# A nanobody against a cold-shock protein

The target is a cold-shock protein from Desulfonema ishimotonii: MMIGRVKWFNKDKGYGFIETETYQHVFVHYTCIENGCGIQGLQENEQVMIDEIRRSVQGLQATQVRRVKMRA

The starting binder is a nanobody (VHH): QVQLQESGGGLVQPGGSLRLSCAASGLTSGIIVMSWYRQAPGKERELVATTVVTIGVTQYADSVKGRFTISRDNAKNTVSLQMNSLKPEDTAVYYCNLDILRGGRVYEYWGQGTQVTVSS

Computed backbone of the complex, before any changes:
Amino acid sequence: MMIGRVKWFNKDKGYGFIETETYQHVFVHYTCIENGCGIQGLQENEQVMIDEIRRSVQGLQATQVRRVKMRA
Amino acid sequence: QVQLQESGGGLVQPGGSLRLSCAASGLTSGIIVMSWYRQAPGKERELVATTVVTIGVTQYADSVKGRFTISRDNAKNTVSLQMNSLKPEDTAVYYCNLDILRGGRVYEYWGQGTQVTVSS
């Protein structure tokens, strides 16, 4: 579980990258966003919680992501 | 060098089927996303289908859901688009698109396109 910030998100294809506090880049697909808004996914620079990560030779892939509660 | 080669386009009657293929070579490490786009004359290029090859997730444009199926061939970096129940409005040049995602960056590649014509 770690905090990251959305580096970019492609709303047409439904994926993007999250940059962690340790500067790792984690791939995210919109289907892995808990209570997400469909393919619209995430906003650039949005802060998120990465709950689960899969590591492979292809890189880091988030398997569960939550949006951080709205700023107030 | 990354190279994409489409095949399978042609002329077909309404209600018919075609299978497009896109073979990718020269791939580097990273997360591989392969997509099909199409562009009819006078219209913007639109996304038809996409697959995140490394995790197997697929998506389709609403206009083709239930009629088109994107799939990957075993042992190759090849994706196919099975197009069933074709309609005249499916007429377009179909392009293979490849994104290689690594290090937080996207490396984008395009094929040259293959014509699909649906006409009586």

The site lies mostly on the target's strands, which carry the aromatic residues W8, Y15, F17 and F27 and the histidines H25 and H29. The target also contributes a loop bearing D12 and K13, a helical turn from Y30 to C32, and the stretch from V57 to Q61.

Numbering is sequential along each chain and follows no antibody scheme. Target residues are always labelled as such, and all others belong to the binder. Every structure and binding effect here is a computed estimate that only experiment could confirm.

## CDR3, CDR1 and the aromatic face

With R102Y, the binder's predicted hold on the target is essentially unchanged. Arginine and tyrosine alike only graze target F17, so this CDR3 side chain seems to contribute little. The starting design remains the current lead.

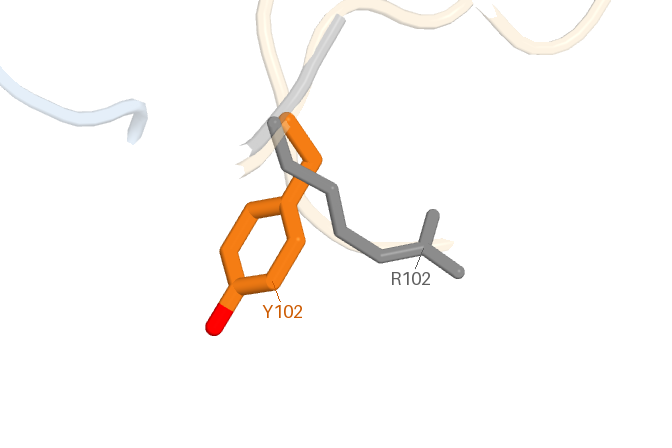
R102Y is shown with the old side chain in gray and the new in orange, while target residues, blue in close-ups, are too distant to appear. In every panel, a dashed line is a polar contact in that particular model; the text goes by what most predictions agree on, which may be fewer bonds.

Swapping in L101A is predicted to make a far stronger binder. Leucine lies against target Y15, F17 and F27, whereas alanine keeps only the two phenylalanines. Elsewhere, however, D99 now packs against target Y15, and V52 against target H29. A small side chain probably lets its neighbours settle closer to the aromatic surface. This variant becomes the current lead.

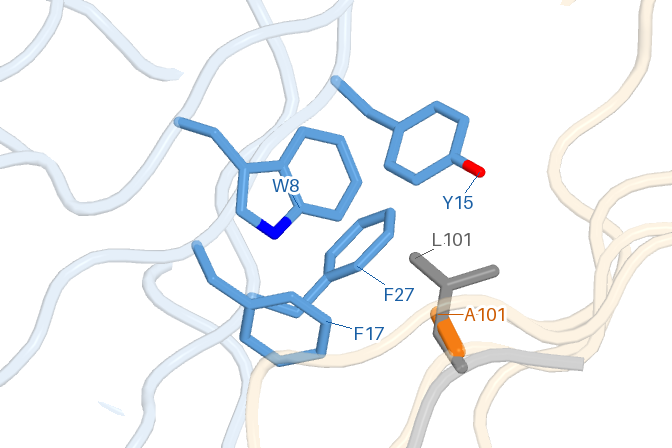
L101A is shown with target W8, Y15, F17 and F27.

The prediction for D99H places it far below the current lead. In CDR3, the aspartate forms a salt bridge with target K13 and a hydrogen bond with target Y15. With histidine, no reliable bound arrangement emerges, plausibly because the negative charge that suits the lysine is gone.

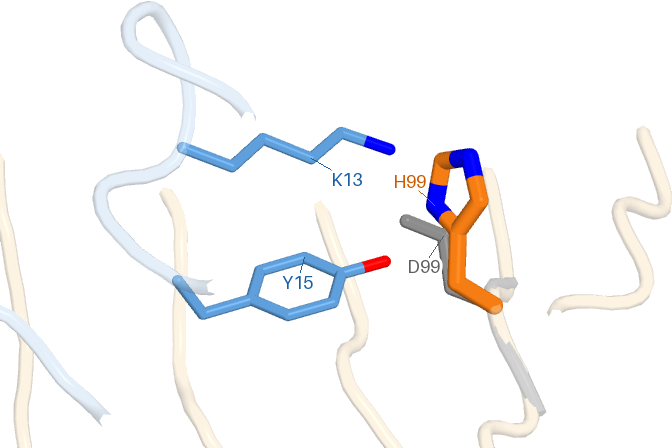
D99H is overlaid on the earlier design's pose, beside target K13 and Y15.

With G30R and D99L together, the modelled hold loosens greatly. G30, in CDR1, only brushes target Q58 in the lead, and the variant cannot be placed on the target with confidence. Leucine can make neither of the aspartate's polar bonds, but either mutation could be responsible.

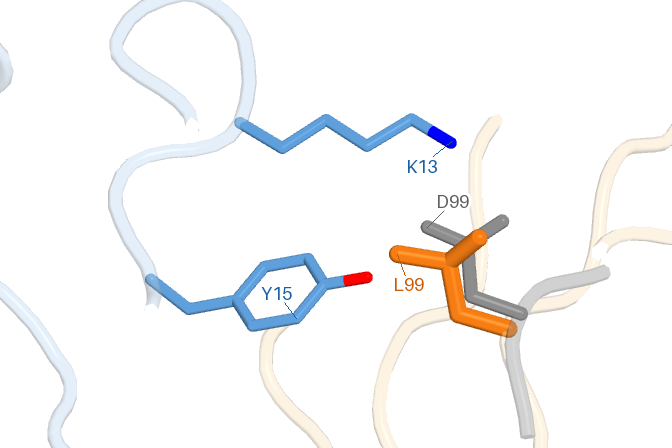
D99L is shown with target K13 and Y15.

Swapping in R105F is expected to leave an about equally good binder. The CDR3 arginine skims target W8 and F17, and phenylalanine does the same while also brushing target K7. Merely placing a ring near other rings does not ensure stacking, and the mutation is not kept.

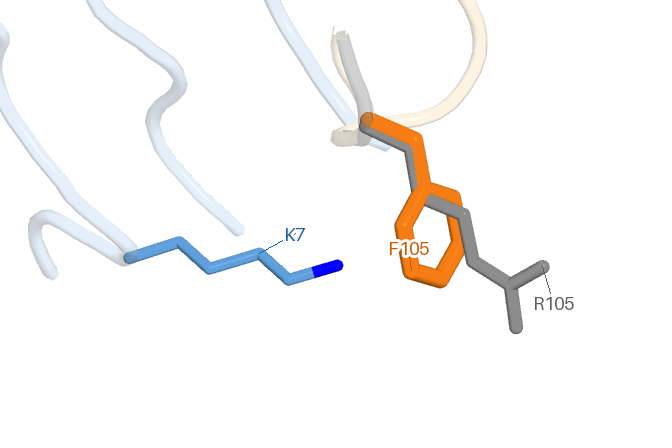
R105F is shown with target K7.

## CDR2 and CDR1 around target F27

The computed ranking puts V52T with V53F above the current lead. In CDR2, threonine preserves valine's packing against target F27 and H29 while bringing a hydroxyl near the histidine. Position 53 has no lasting target contact before or after. Nearby, T54 trades packing against target Q58 for a hydrogen bond to target Q61, and V57 reaches target T31. The gain may come from a small adjustment of the loop, though neither mutation is tested alone. Both are carried forward.

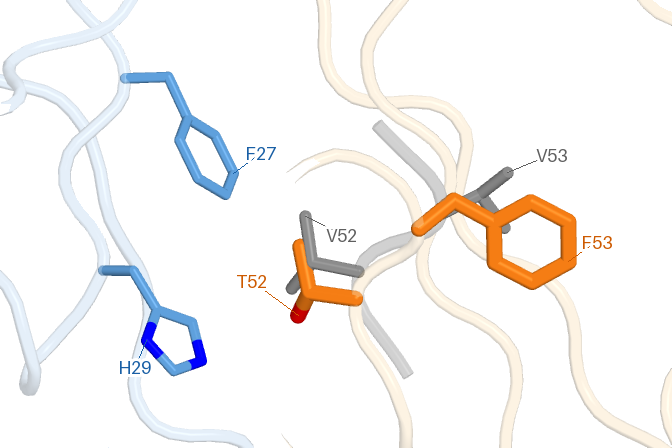
V52T and V53F are shown with target F27 and H29.

With S29L and I31F in CDR1, the predicted hold tightens. Position 29 stays at the fringe of target V57. Isoleucine at 31 meets target F27 and Q61, while phenylalanine also covers target Q58, G59 and L60, suggesting that a broad, flat ring suits this patch. T52 gains a hydrogen bond to target H29 as T54 loses its bond to target Q61. Both mutations join the current lead.

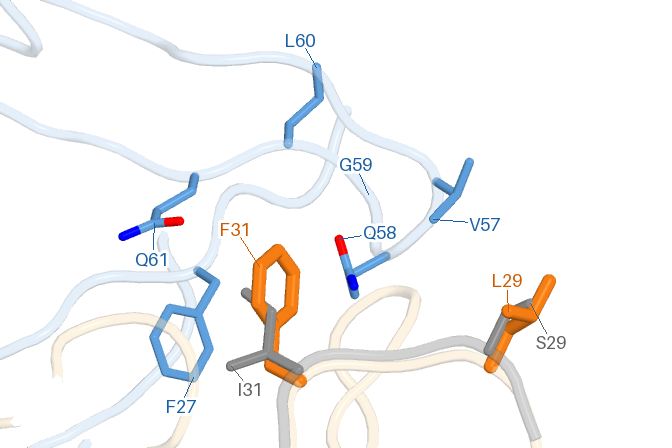
I31F and S29L are shown with target F27 and target V57 through Q61.

## CDR3 between target K13 and W8

Introducing N97K and G104A is predicted to give a far weaker binder. In the lead, N97 hydrogen-bonds to target K13, and the G104 backbone to target W8. The variant has no dependable pose. A new lysine could repel the target's lysine, and alanine could restrict a backbone shape that glycine permits, but these effects cannot be separated.

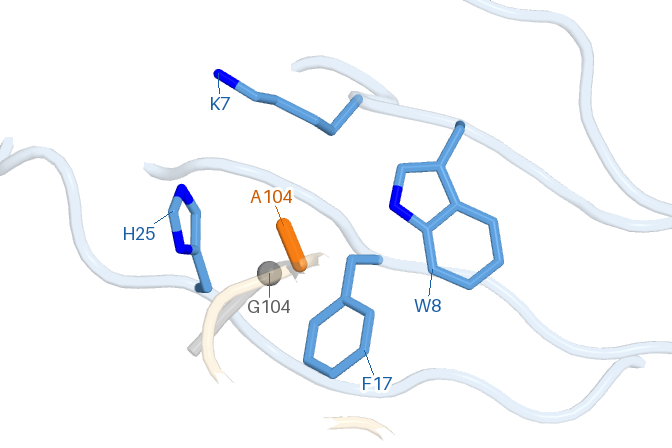
G104A is shown with target K7, W8, F17 and H25.

## CDR1 and the loop around target Q58

Modelling ranks G30F far below the current lead. Where glycine grazes target Q58, phenylalanine rests against target V57. Meanwhile F31 loses target L60, and A101 loses target F27. The added bulk appears to gain a peripheral contact by disturbing more valuable ones.

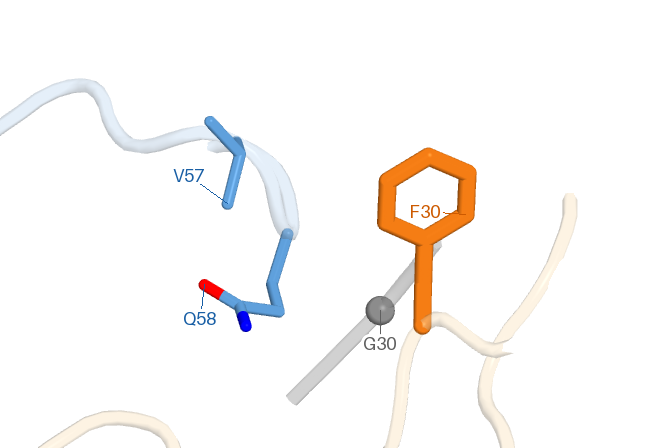
G30F is shown with target V57 and Q58.

With the reversion F31I, the computed hold loosens. Packing at this position shrinks to target F27 and Q61. Hydrogen bonds form from the G30 backbone to target Q58 and from T54 to target Q61, while those from T52 to target H29 and from the G103 backbone to target H25 disappear. Because L29 stays in place, this variant isolates the benefit of phenylalanine, which is retained.

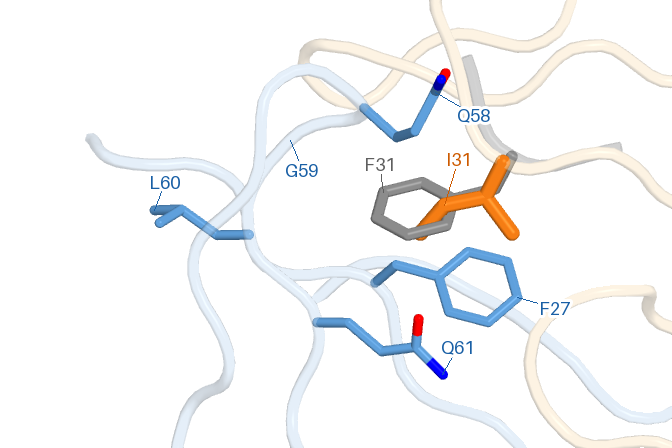
F31I is shown with target F27 and target Q58 through Q61.

Swapping in G30N and F31W is expected to weaken binding. Asparagine, like glycine, hardly reaches target Q58. Tryptophan hydrogen-bonds to that residue's backbone but gives up target G59 and L60, and A101 loses target F27. The larger ring may fit less well, although replacing the glycine could also be costly.

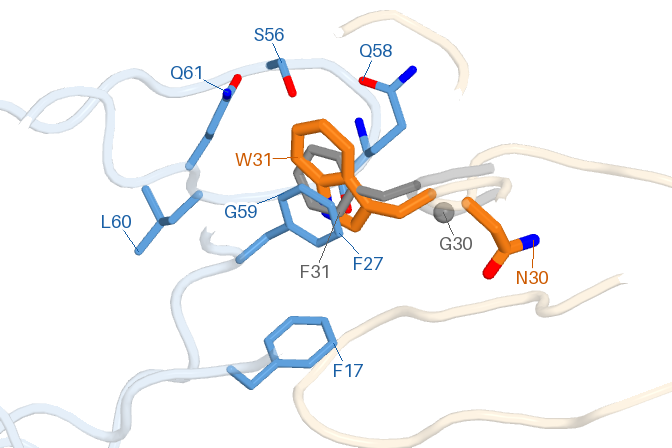
F31W and G30N are shown with target residues including F27, Q58, G59, L60 and Q61.

## The three CDRs across the target's strands

The prediction for I55F with R102N falls below the current lead. In CDR2, isoleucine touches target H29, and phenylalanine adds target F27 and C32. Position 102 remains marginal, losing only a glancing contact with target V57. These contacts do not explain the decline.

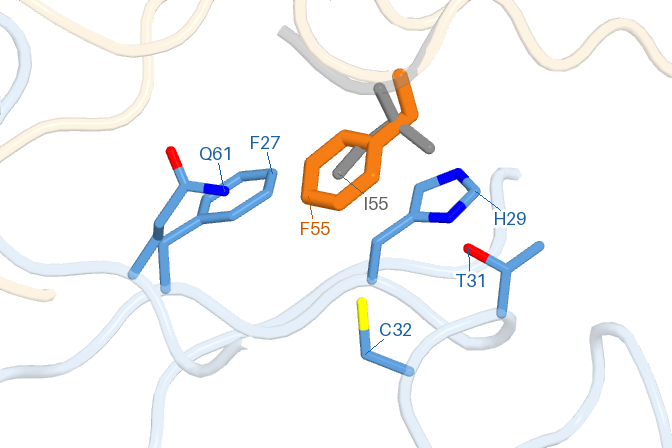
I55F is shown with target F27, H29, T31, C32 and Q61.

With G30R and G103Y, the modelled hold loosens sharply. In the lead, G30 sits lightly against target Q58 and the G103 backbone bonds to target H25, but the variant yields no trustworthy complex. The result for G30F makes bulk at position 30 a reasonable suspect, without clearing the tyrosine.

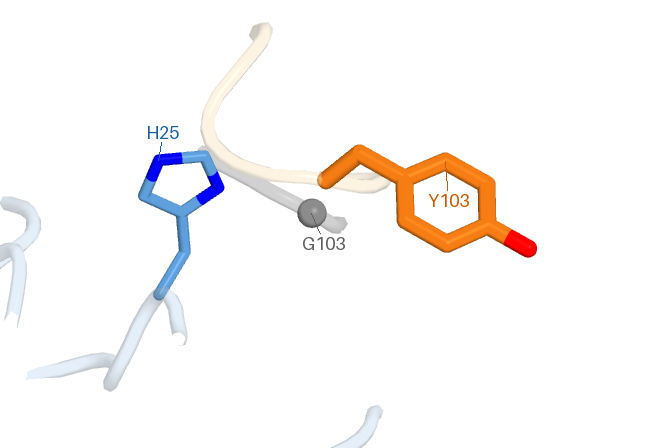
G103Y is shown with target H25.

Introducing V57L and A101Q is predicted to leave a much weaker binder. Position 57 still meets target H29 and T31, and position 101 still meets target F17 and F27. V33 and V106 even gain aromatic contacts. However, the hydrogen bonds to target H29 and H25 go, as does D99's packing against target K13. A longer, polar side chain at 101 plausibly unsettles the fit, though V57L may share the blame.

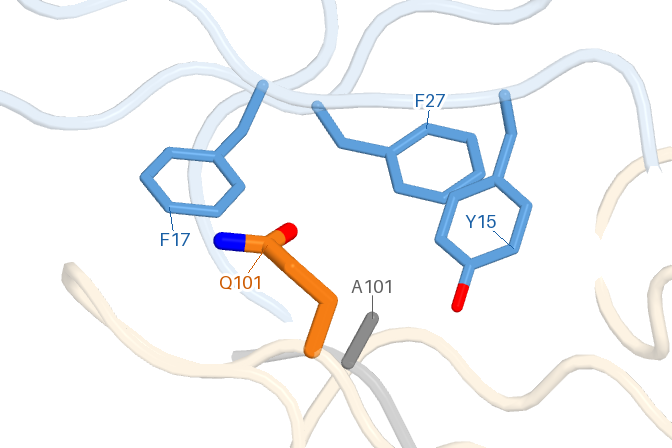
A101Q is shown with target Y15, F17 and F27.

## Around target K13 and Y15

S35Y ranks far below the current lead in the prediction. This CDR1 serine scarcely meets target K13, whereas tyrosine packs against it and bonds to its backbone. In exchange, framework residues Y37 and L47 lose target K13 and D12 respectively, and T52 loses its bond to target H29. The ring seems to displace existing contacts to make its own.

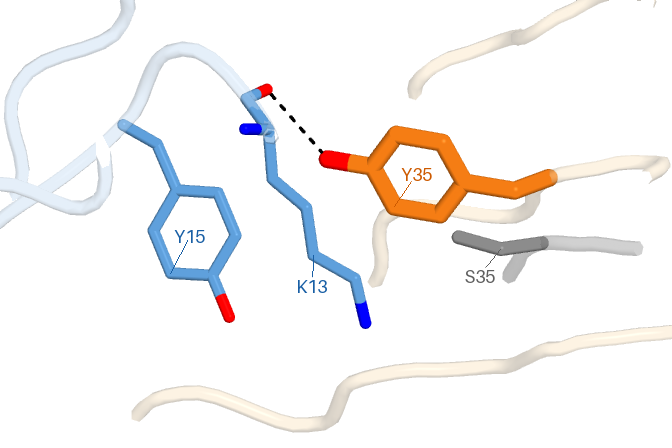
S35Y is shown with target K13 and Y15.

With the reversion A101L, the predicted hold loosens. Leucine adds target W8 and Y15 to alanine's contacts. Yet target K13 loses both its packing with D99 and a salt bridge with E108, and the T52 bond to target H29 breaks. This supports the inference that a small residue at 101 lets the surrounding interface close up.

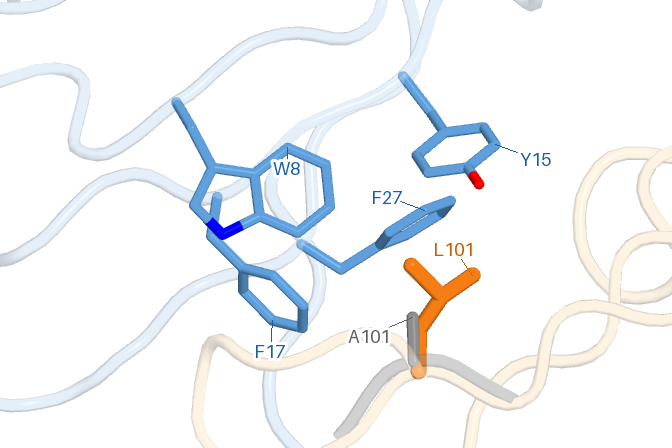
A101L is shown with target W8, Y15, F17 and F27.

## Along the strand from target H25 to H29

Swapping in F31L and V57T is expected to give a far weaker binder. Leucine keeps target F27 and Q58 but lets go of target G59, L60 and Q61. Threonine retains valine's packing and adds a hydrogen bond to target H29, and G30, V33 and Q59 also gain contacts. Loss of the ring is a likely contributor, given F31I, but the effect of V57T is not isolated.

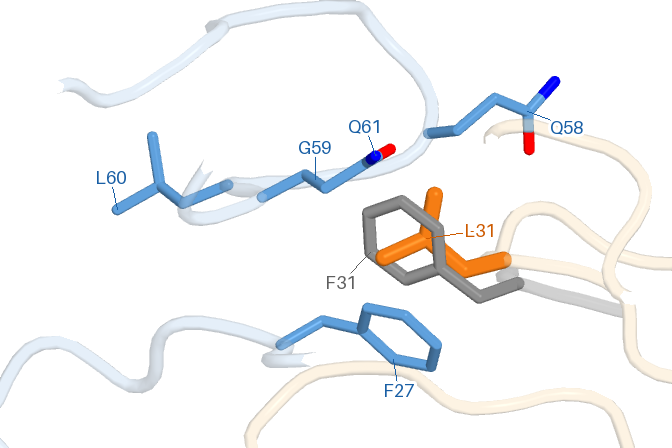
F31L is shown with target F27 and target Q58 through Q61.

Modelling places G103L with R105K about level with the current lead. Position 103 loses its backbone bond to target H25 and only skims that residue and target F17. Lysine, like arginine, grazes target W8 and F17, while L29 gains packing against target V57. The lost bond appears dispensable or compensated, and neither mutation is kept.

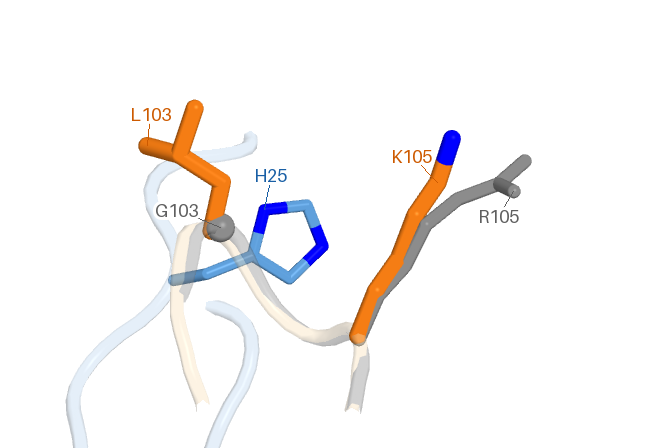
G103L and R105K are shown with target H25.

With G103D and E108G, the computed hold is about the same. Aspartate preserves the backbone bond to target H25. Glycine at 108 gives up the salt bridge to target K13, and D99 loses its packing there. D99's own salt bridge may be enough for this lysine. The current lead stands.

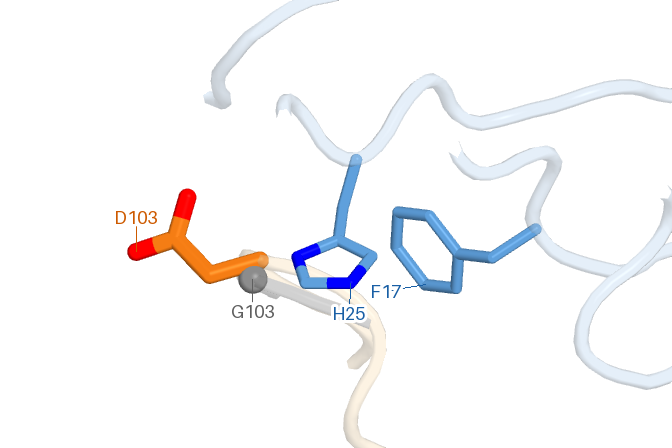
G103D is shown with target F17 and H25.

## The whole interface

The best design carries S29L, I31F, V52T, V53F and L101A. It is predicted to bind far better than the start, with a confidently modelled interface.

Its sequence is: QVQLQESGGGLVQPGGSLRLSCAASGLTLGFIVMSWYRQAPGKERELVATTTFTIGVTQYADSVKGRFTISRDNAKNTVSLQMNSLKPEDTAVYYCNLDIARGGRVYEYWGQGTQVTVSS

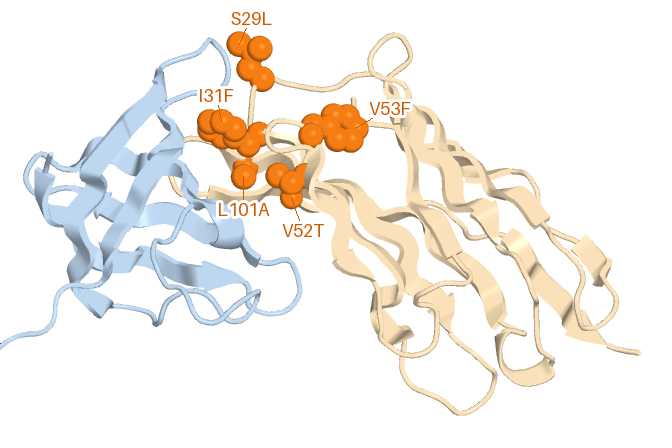
The final complex is shown with the target in pale blue, the binder in pale orange and the side chains that differ from the start as orange spheres.

The predictions favor two complementary choices, each supported by a reversion: phenylalanine at 31, spanning target F27 and target Q58 through Q61, and a small alanine at 101, over target F17 and F27. Around them, compact CDR2 side chains (T52, I55 and V57) gather on target H29, while G104 and V106 meet target W8. The favored design gives target K13 polar partners in N97 and the acidic D99, which also bonds to target Y15. Positions 102, 103, 105 and 108 tolerate some changes without a predicted gain.

The predictions argue against replacing D99, adding bulk at G30, S35 or A101, and exchanging F31 for an aliphatic residue. On this target, a larger side chain that gains contacts of its own often costs its neighbours theirs.